Substitutions in a nanobody directed at a C-deglycosylation enzyme beta subunit

The nanobody covered a largely hydrophobic surface on its target, the beta subunit of a C-deglycosylation enzyme from Micrococcaceae. This surface comprised a segment near the N terminus, a loop bearing tryptophan, isoleucine and arginine, a second loop bearing tyrosine and leucine, and a stretch of strand. All structures and binding effects described here were estimated by computation and would have to be checked by experiment.

Target sequence: MEGMLGTAVREDALTATAEGFELRIGLPWIRSMPLSSIAGLAVEVDGVPLAPGKLAVMLGLRRVSPGALQEEQGWWFVQDRLVLAGRRGLSRGTHAVAVDFQLMVPYLQARPGSPLVLPFHLEARLELDGKAVPSASLDVA

Starting nanobody sequence: QLQLVESGGGLVQAGGSMRLSCAASRNIGLMMTGWHRQAPGKQRELVAKIFLGITDYADSVKGRFTISRDNTKNTVYLQMNSLKVEDTAVYYCAAFEMRSGRVYWGQGTQVTVSS

The predicted pose of the binder on its target:
């Protein structure tokens, strides 16, 4: 089981695809969360943001826009990785990636009647098509 | 900058108890904090984590270890009971600042469980 720390973005997180790339991120939170709790999903590669229409979430074979996550019934389990797909070609080698998103945590409150919304920032330098490390993690589907 | 300083480690007989402390140099309020350990020749592994009273434990320590946090003292504790030789490791305190993505580590404290 990976820890809470920088293991949310593992060395095998970044892979090339025919349409661009996939980026796998673990949940940097203490509990599994519904996919519908994710908001504000954004990705940068080498300091350049992906345009909104160039980013999708892959749930198995389904390609889902980030805004449509709020309609999903599935879960992001703490041991599993969310698959982000970007339509941008990447050169061979190492890339700097950054991911931002928010989690709405309704069972924790900033104040009475106001659920906690937590912003997350993840960043790493990743080799495109880096070597896989053995893990029990699955892709969120 | 955040500094984390572990204390309380040492030598203990199997079956015994030990309490580790991790003092933070400033307020850790909205950080997820926890303990990791690394035995010689092994990868560092999560032991326990806590945020706002919510806890999670590695299976190998459930029922024996308890993580707690005193926000007025900016201190995280790990109470370790029913210690086994397999618990021998360097124990590291960690804090994760969600908004920045930063992870802070302490220097570690050695726990040695003798049979």

Residues were numbered sequentially along each chain, without an antibody numbering scheme. In the starting model, binder Met32 in CDR1 lay against target Met4, Trp29 and Ile30. CDR2 covered target Trp29 to Arg31, Tyr107 and Leu108, while CDR3 reached the target strand from Pro119 to His121. Binder framework residues His36 and Trp105 met target Leu5. A script chose the substitutions, and each variant was compared with the parent sequence, meaning the best design at that point.

1. Binder threonine 33 was changed to asparagine and phenylalanine 51 to tyrosine. Thr33 in CDR1 had grazed target Met4, and Phe51 in CDR2 had rested on target Trp29 and Leu118. The variant was predicted to bind more weakly and was set aside. No reliable model of its interface emerged. An added hydroxyl may have suited the nonpolar surroundings of position 51 poorly, but the two effects were not separated.

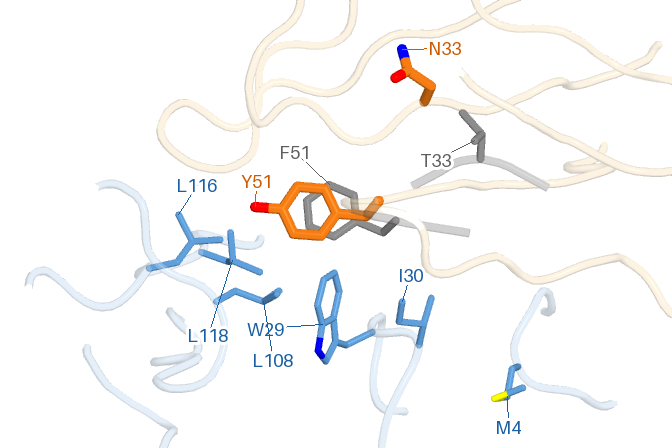
Binder phenylalanine 51 to tyrosine and threonine 33 to asparagine, with old side chains in gray, new ones in orange, and target residues including Met4, Trp29 and Leu118 in blue. These views use one predicted model apiece and draw its polar contacts as dashes; only those that persist from model to model count as bonds in the text.

2. The binder substitutions were threonine 33 to methionine and isoleucine 54 to leucine. Thr33 had only brushed target Met4, whereas Ile54 in CDR2 had contacted target Ile30, Arg31, Tyr107 and Leu108. Predicted binding was much tighter, and the variant became the parent sequence. Leu54 kept those neighbors and added target Trp29, while Met33 lightly touched target Met4 and Leu5. Leucine branches farther from the backbone and may have fitted better between the two target loops, although Met33 could also have contributed.

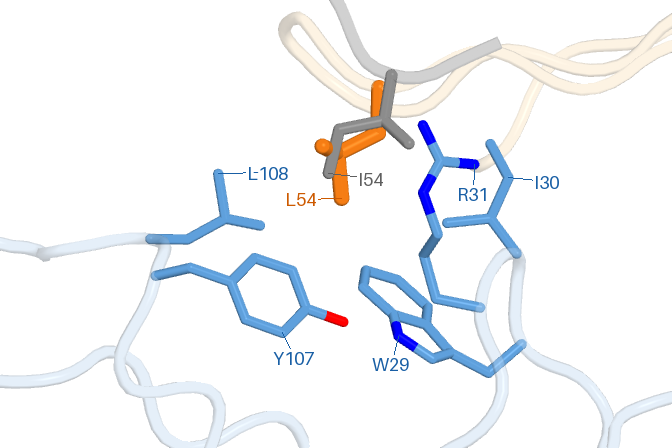
Binder isoleucine 54 to leucine, with target Trp29, Ile30, Arg31, Tyr107 and Leu108.

3. Binder aspartate 56 was changed to lysine and phenylalanine 96 to proline. Asp56 in CDR2 had marginal contact with target Ile30 and Arg31, and Phe96 in CDR3 had sat against target Met4, Leu5, Pro28 and Phe120. This variant was predicted to bind far more weakly, and its placement was uncertain. Proline removes the aromatic ring and restricts the backbone, either of which could have been costly, as could the charge reversal at position 56.

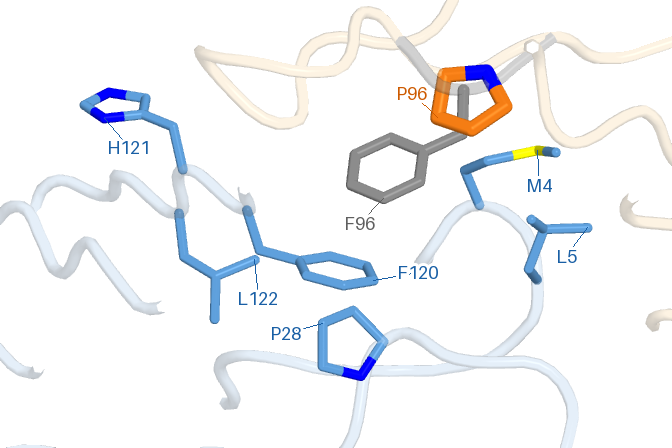
Binder phenylalanine 96 to proline, overlaid on the parent's pose, with target Met4, Leu5, Pro28 and Phe120.

4. Within the binder's CDR3, phenylalanine 96 was changed to valine and serine 100 to glutamine. Phe96 had bridged target Met4, Leu5, Pro28 and Phe120, while Ser100 had just reached target His121. Much weaker binding was predicted, and no dependable contacts could be assigned. Valine is hydrophobic but was probably too short to span that patch. Together with variant 3, this suggested a need for the large ring, though neither variant changed it alone.

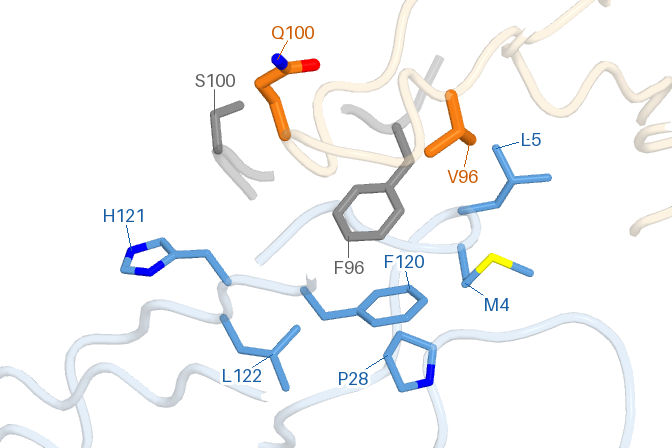
Binder phenylalanine 96 to valine and serine 100 to glutamine, with target Met4, Leu5, Pro28, Phe120 and His121.

5. Binder threonine 55 was changed to asparagine and alanine 95 to aspartate. The backbone of Thr55 in CDR2 had hydrogen-bonded to target Arg31, and Ala95 in CDR3 had skimmed target Met4. The pair was predicted to weaken binding greatly and left the complex poorly defined. A backbone bond need not depend on the side chain, so the likelier cause was the charge placed at a small nonpolar site near target Met4.

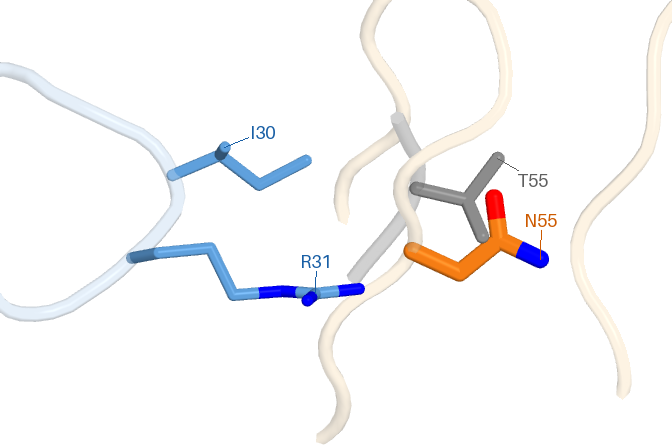
Binder threonine 55 to asparagine, with target Ile30 and Arg31.

6. This variant changed binder methionine 32 to phenylalanine and arginine 99 to serine. In the parent sequence, Met32 had contacted target Leu5, Trp29 and Ile30, and Arg99 in CDR3 had leaned on target Pro119. The variant was predicted to bind far more weakly and could not be placed with confidence. A rigid ring may not have fitted where flexible methionine did, but this comparison alone could not assign the loss.

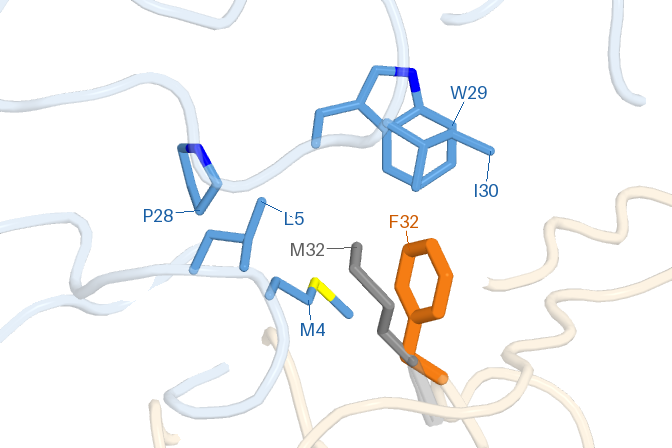
Binder methionine 32 to phenylalanine, with target Leu5, Trp29 and Ile30.

7. Binder methionine 98 alone was changed to serine. This CDR3 residue had lain against target Trp29 and Phe120 and formed a backbone-to-backbone hydrogen bond with target His121. Predicted binding was essentially unchanged, and the parent sequence was retained. Ser98 kept the Phe120 contact and the His121 bond, and gained a hydrogen bond to the backbone of target Pro119. Neither it nor binder Leu54 now rested on target Trp29, so the new bond may have offset lost hydrophobic contact.

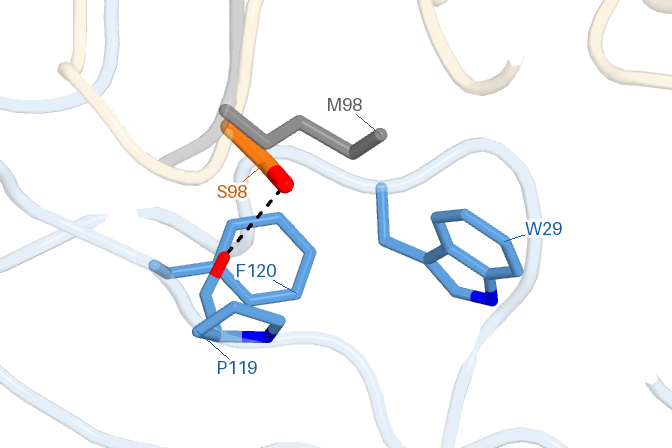
Binder methionine 98 to serine, with target Trp29, Pro119 and Phe120.

8. In the binder's CDR2, leucine 54 was changed to methionine and threonine 55 to tryptophan. Leu54 had nestled among target Trp29, Ile30, Arg31, Tyr107 and Leu108, and the Thr55 backbone had bonded to Arg31. The variant was predicted to bind more tightly, and both substitutions were carried forward. Contacts at the two positions stayed the same and did not explain the gain. Elsewhere, binder Arg44 and Trp105 reached target Met4, while binder Phe96 exchanged Met4 for target Gly6, suggesting a small shift in how the nanobody sat.

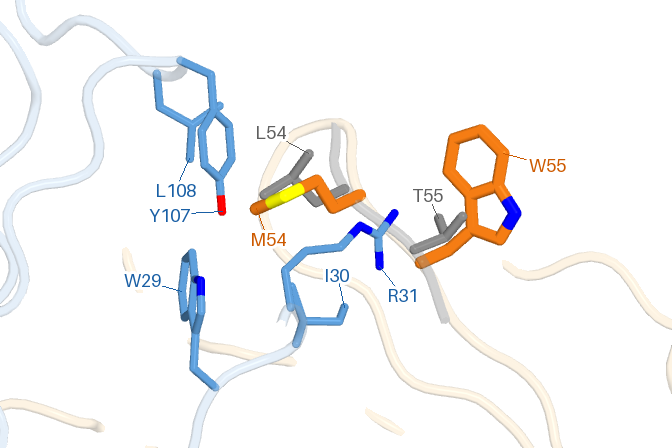
Binder leucine 54 to methionine and threonine 55 to tryptophan, with target Trp29, Ile30, Arg31, Tyr107 and Leu108.

9. Binder tryptophan 55 was changed to aspartate and methionine 98 to tyrosine. Trp55 had made the backbone bond to target Arg31, while Met98 had touched target Trp29 and Phe120 and bonded to target His121. Binding was predicted to be much weaker, with no trustworthy arrangement of the complex. Tyrosine may have been too bulky between the two target rings, or the exchange of tryptophan for a charged residue may have unsettled CDR2.

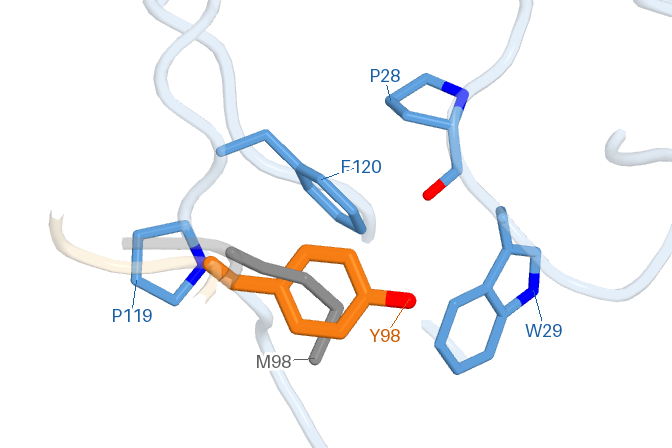
Binder methionine 98 to tyrosine, overlaid on the parent's pose, with target Pro28, Trp29, Pro119 and Phe120.

10. The only substitution was binder arginine 99 to isoleucine. In this parent sequence, Arg99 had both contacted target Pro119 and formed a backbone-to-backbone hydrogen bond with it. The single change was enough for far weaker predicted binding, and the new contacts could not be established. Isoleucine branches next to the backbone and may have disfavored the CDR3 shape that paired with the target strand.

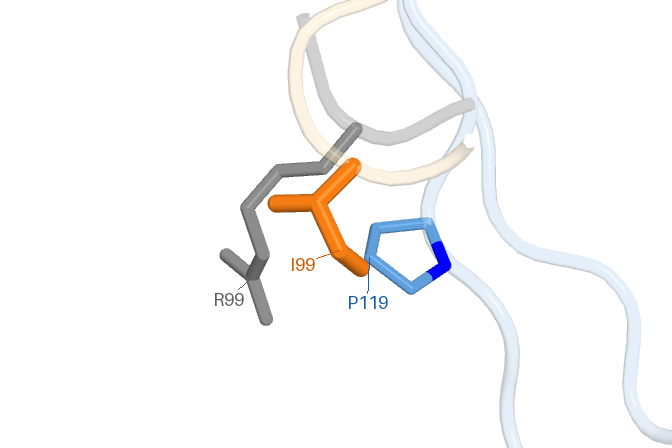
Binder arginine 99 to isoleucine, overlaid on the parent's pose, with target Pro119.

11. Binder isoleucine 50 was changed to methionine and arginine 99 to glutamate. Ile50 in CDR2 had made glancing contact with target Ile30, and Arg99 had lain against target Pro119 and bonded to its backbone. The variant was predicted to bind much more weakly. Met50 remained peripheral, and binder Phe51 gained contact with target Ile30. Glu99 still touched Pro119 but lacked the backbone bond, so poorer pairing with the strand was a plausible cause, without excluding Met50.

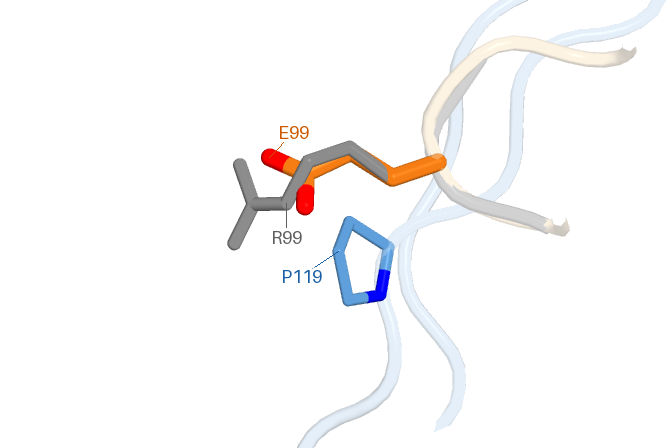
Binder arginine 99 to glutamate, with target Pro119.

12. This variant changed binder methionine 54 to leucine and methionine 98 to isoleucine. Met54 had contacted target Trp29 to Arg31, Tyr107 and Leu108, and Met98 had engaged target Trp29, Phe120 and His121. Weaker binding was predicted. Leu54 kept the same neighbors, whereas Ile98 traded Trp29 for target Leu118 and retained its other contacts. Binder Gly101 gained a backbone bond with target His121, but binder Arg99 lost its bond with target Pro119, and binder Lys49 left target Leu5. Branching at position 98 may have shifted CDR3 against the strand.

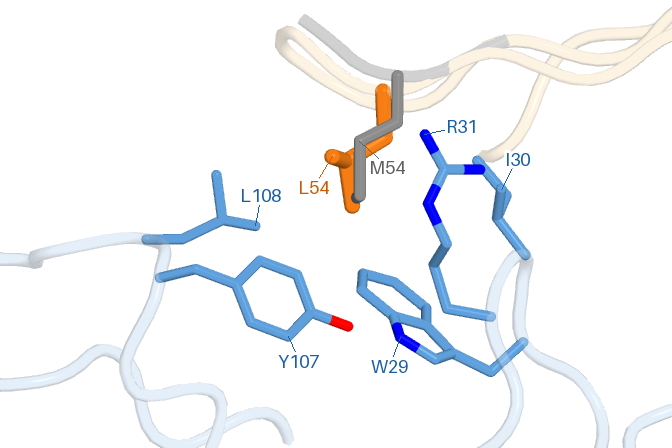
Binder methionine 54 to leucine, with target Trp29, Ile30, Arg31, Tyr107 and Leu108.

13. Binder methionine 54 was changed to leucine on its own, at the site lined by target Trp29, Ile30, Arg31, Tyr107 and Leu108. Predicted to bind more tightly, this variant became the parent sequence. Its contacts were unchanged, so the advantage may have come from leucine's shape or lower flexibility. The result also identified Ile98 as the unfavorable substitution in variant 12.

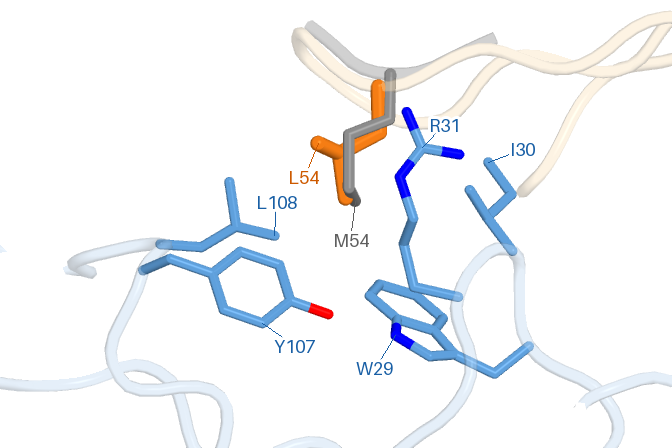
Binder methionine 54 to leucine, among target Trp29, Ile30, Arg31, Tyr107 and Leu108.

14. Binder glycine 53 was changed to threonine and arginine 99 to serine. Gly53 in CDR2 had no consistent target contact, while Arg99 had touched and bonded to target Pro119. Tighter binding was predicted, and both substitutions entered the parent sequence. Thr53 grazed target Leu108 and Ser99 preserved both Pro119 interactions, although binder Lys49 lost a hydrogen bond to the backbone of target Trp29. Threonine may have steadied CDR2, but neither substitution was isolated. The tolerance of Ser99 here pointed to Phe32 as the likelier problem in variant 6.

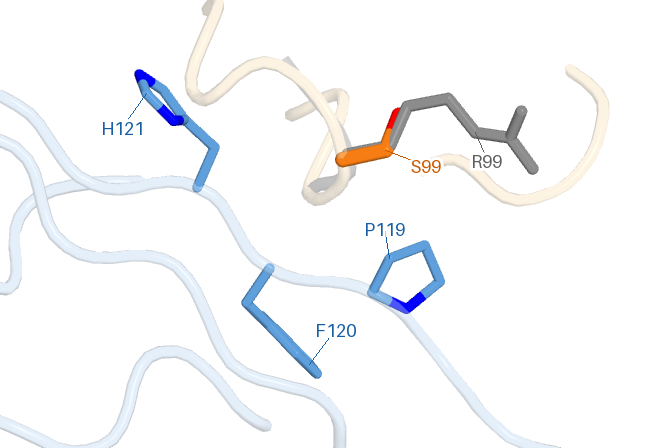
Binder arginine 99 to serine, with target Pro119, Phe120 and His121.

15. Binder leucine 54 was changed to tryptophan and aspartate 56 to tyrosine. Leu54 had sat between target Trp29 to Arg31 and target Tyr107 and Leu108, and Asp56 at the fringe of target Ile30 and Arg31. The variant was predicted to bind far more weakly and yielded no reliable complex. Tryptophan probably overfilled a site that had accepted isoleucine, leucine and methionine, though Tyr56 may have shared responsibility.

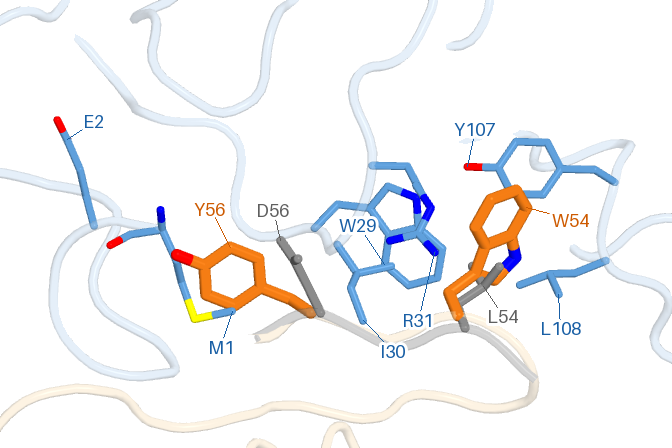
Binder leucine 54 to tryptophan and aspartate 56 to tyrosine, overlaid on the parent's pose, with target Trp29, Ile30, Arg31, Tyr107 and Leu108.

Variant 14 ranked highest overall. It was predicted to bind much more tightly than the starting nanobody, and its interface was modelled with confidence. It differed from the start by Met33, Thr53, Leu54, Trp55 and Ser99.

Final nanobody sequence: QLQLVESGGGLVQAGGSMRLSCAASRNIGLMMMGWHRQAPGKQRELVAKIFLTLWDYADSVKGRFTISRDNTKNTVYLQMNSLKVEDTAVYYCAAFEMSSGRVYWGQGTQVTVSS

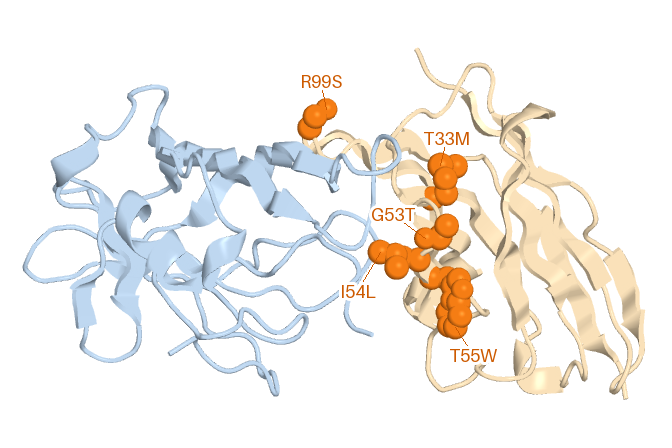
The final complex, with the target in pale blue, the binder in pale orange, and side chains that differ from the start as orange spheres.

The predictions favored closely fitting hydrophobic side chains over the target loops. At binder position 54, between target Trp29 to Arg31 and target Tyr107 and Leu108, leucine was preferred to methionine. Binder Phe51 covered target Trp29, Leu108 and Leu118, binder Phe96 covered target Leu5, Gly6 and Pro28, and binder Met32 met target Leu5 and Trp29. Binder His36, Arg44, Lys49 and Trp105, which were never varied, surrounded target Met4 and Leu5.

The predictions also favored side chains compatible with backbone hydrogen bonds, from binder Trp55 to target Arg31 and from binder positions 98, 99 and 101 to target Pro119 and His121. On the binder, methionine or serine suited position 98 and serine or arginine suited position 99, while isoleucine was disfavored at both. Less certain, because they came from paired substitutions, were the cautions against aromatic rings at positions 32, 54 and 98, tyrosine at 51, loss of the ring at 96, and acidic residues at 55, 95 and 99.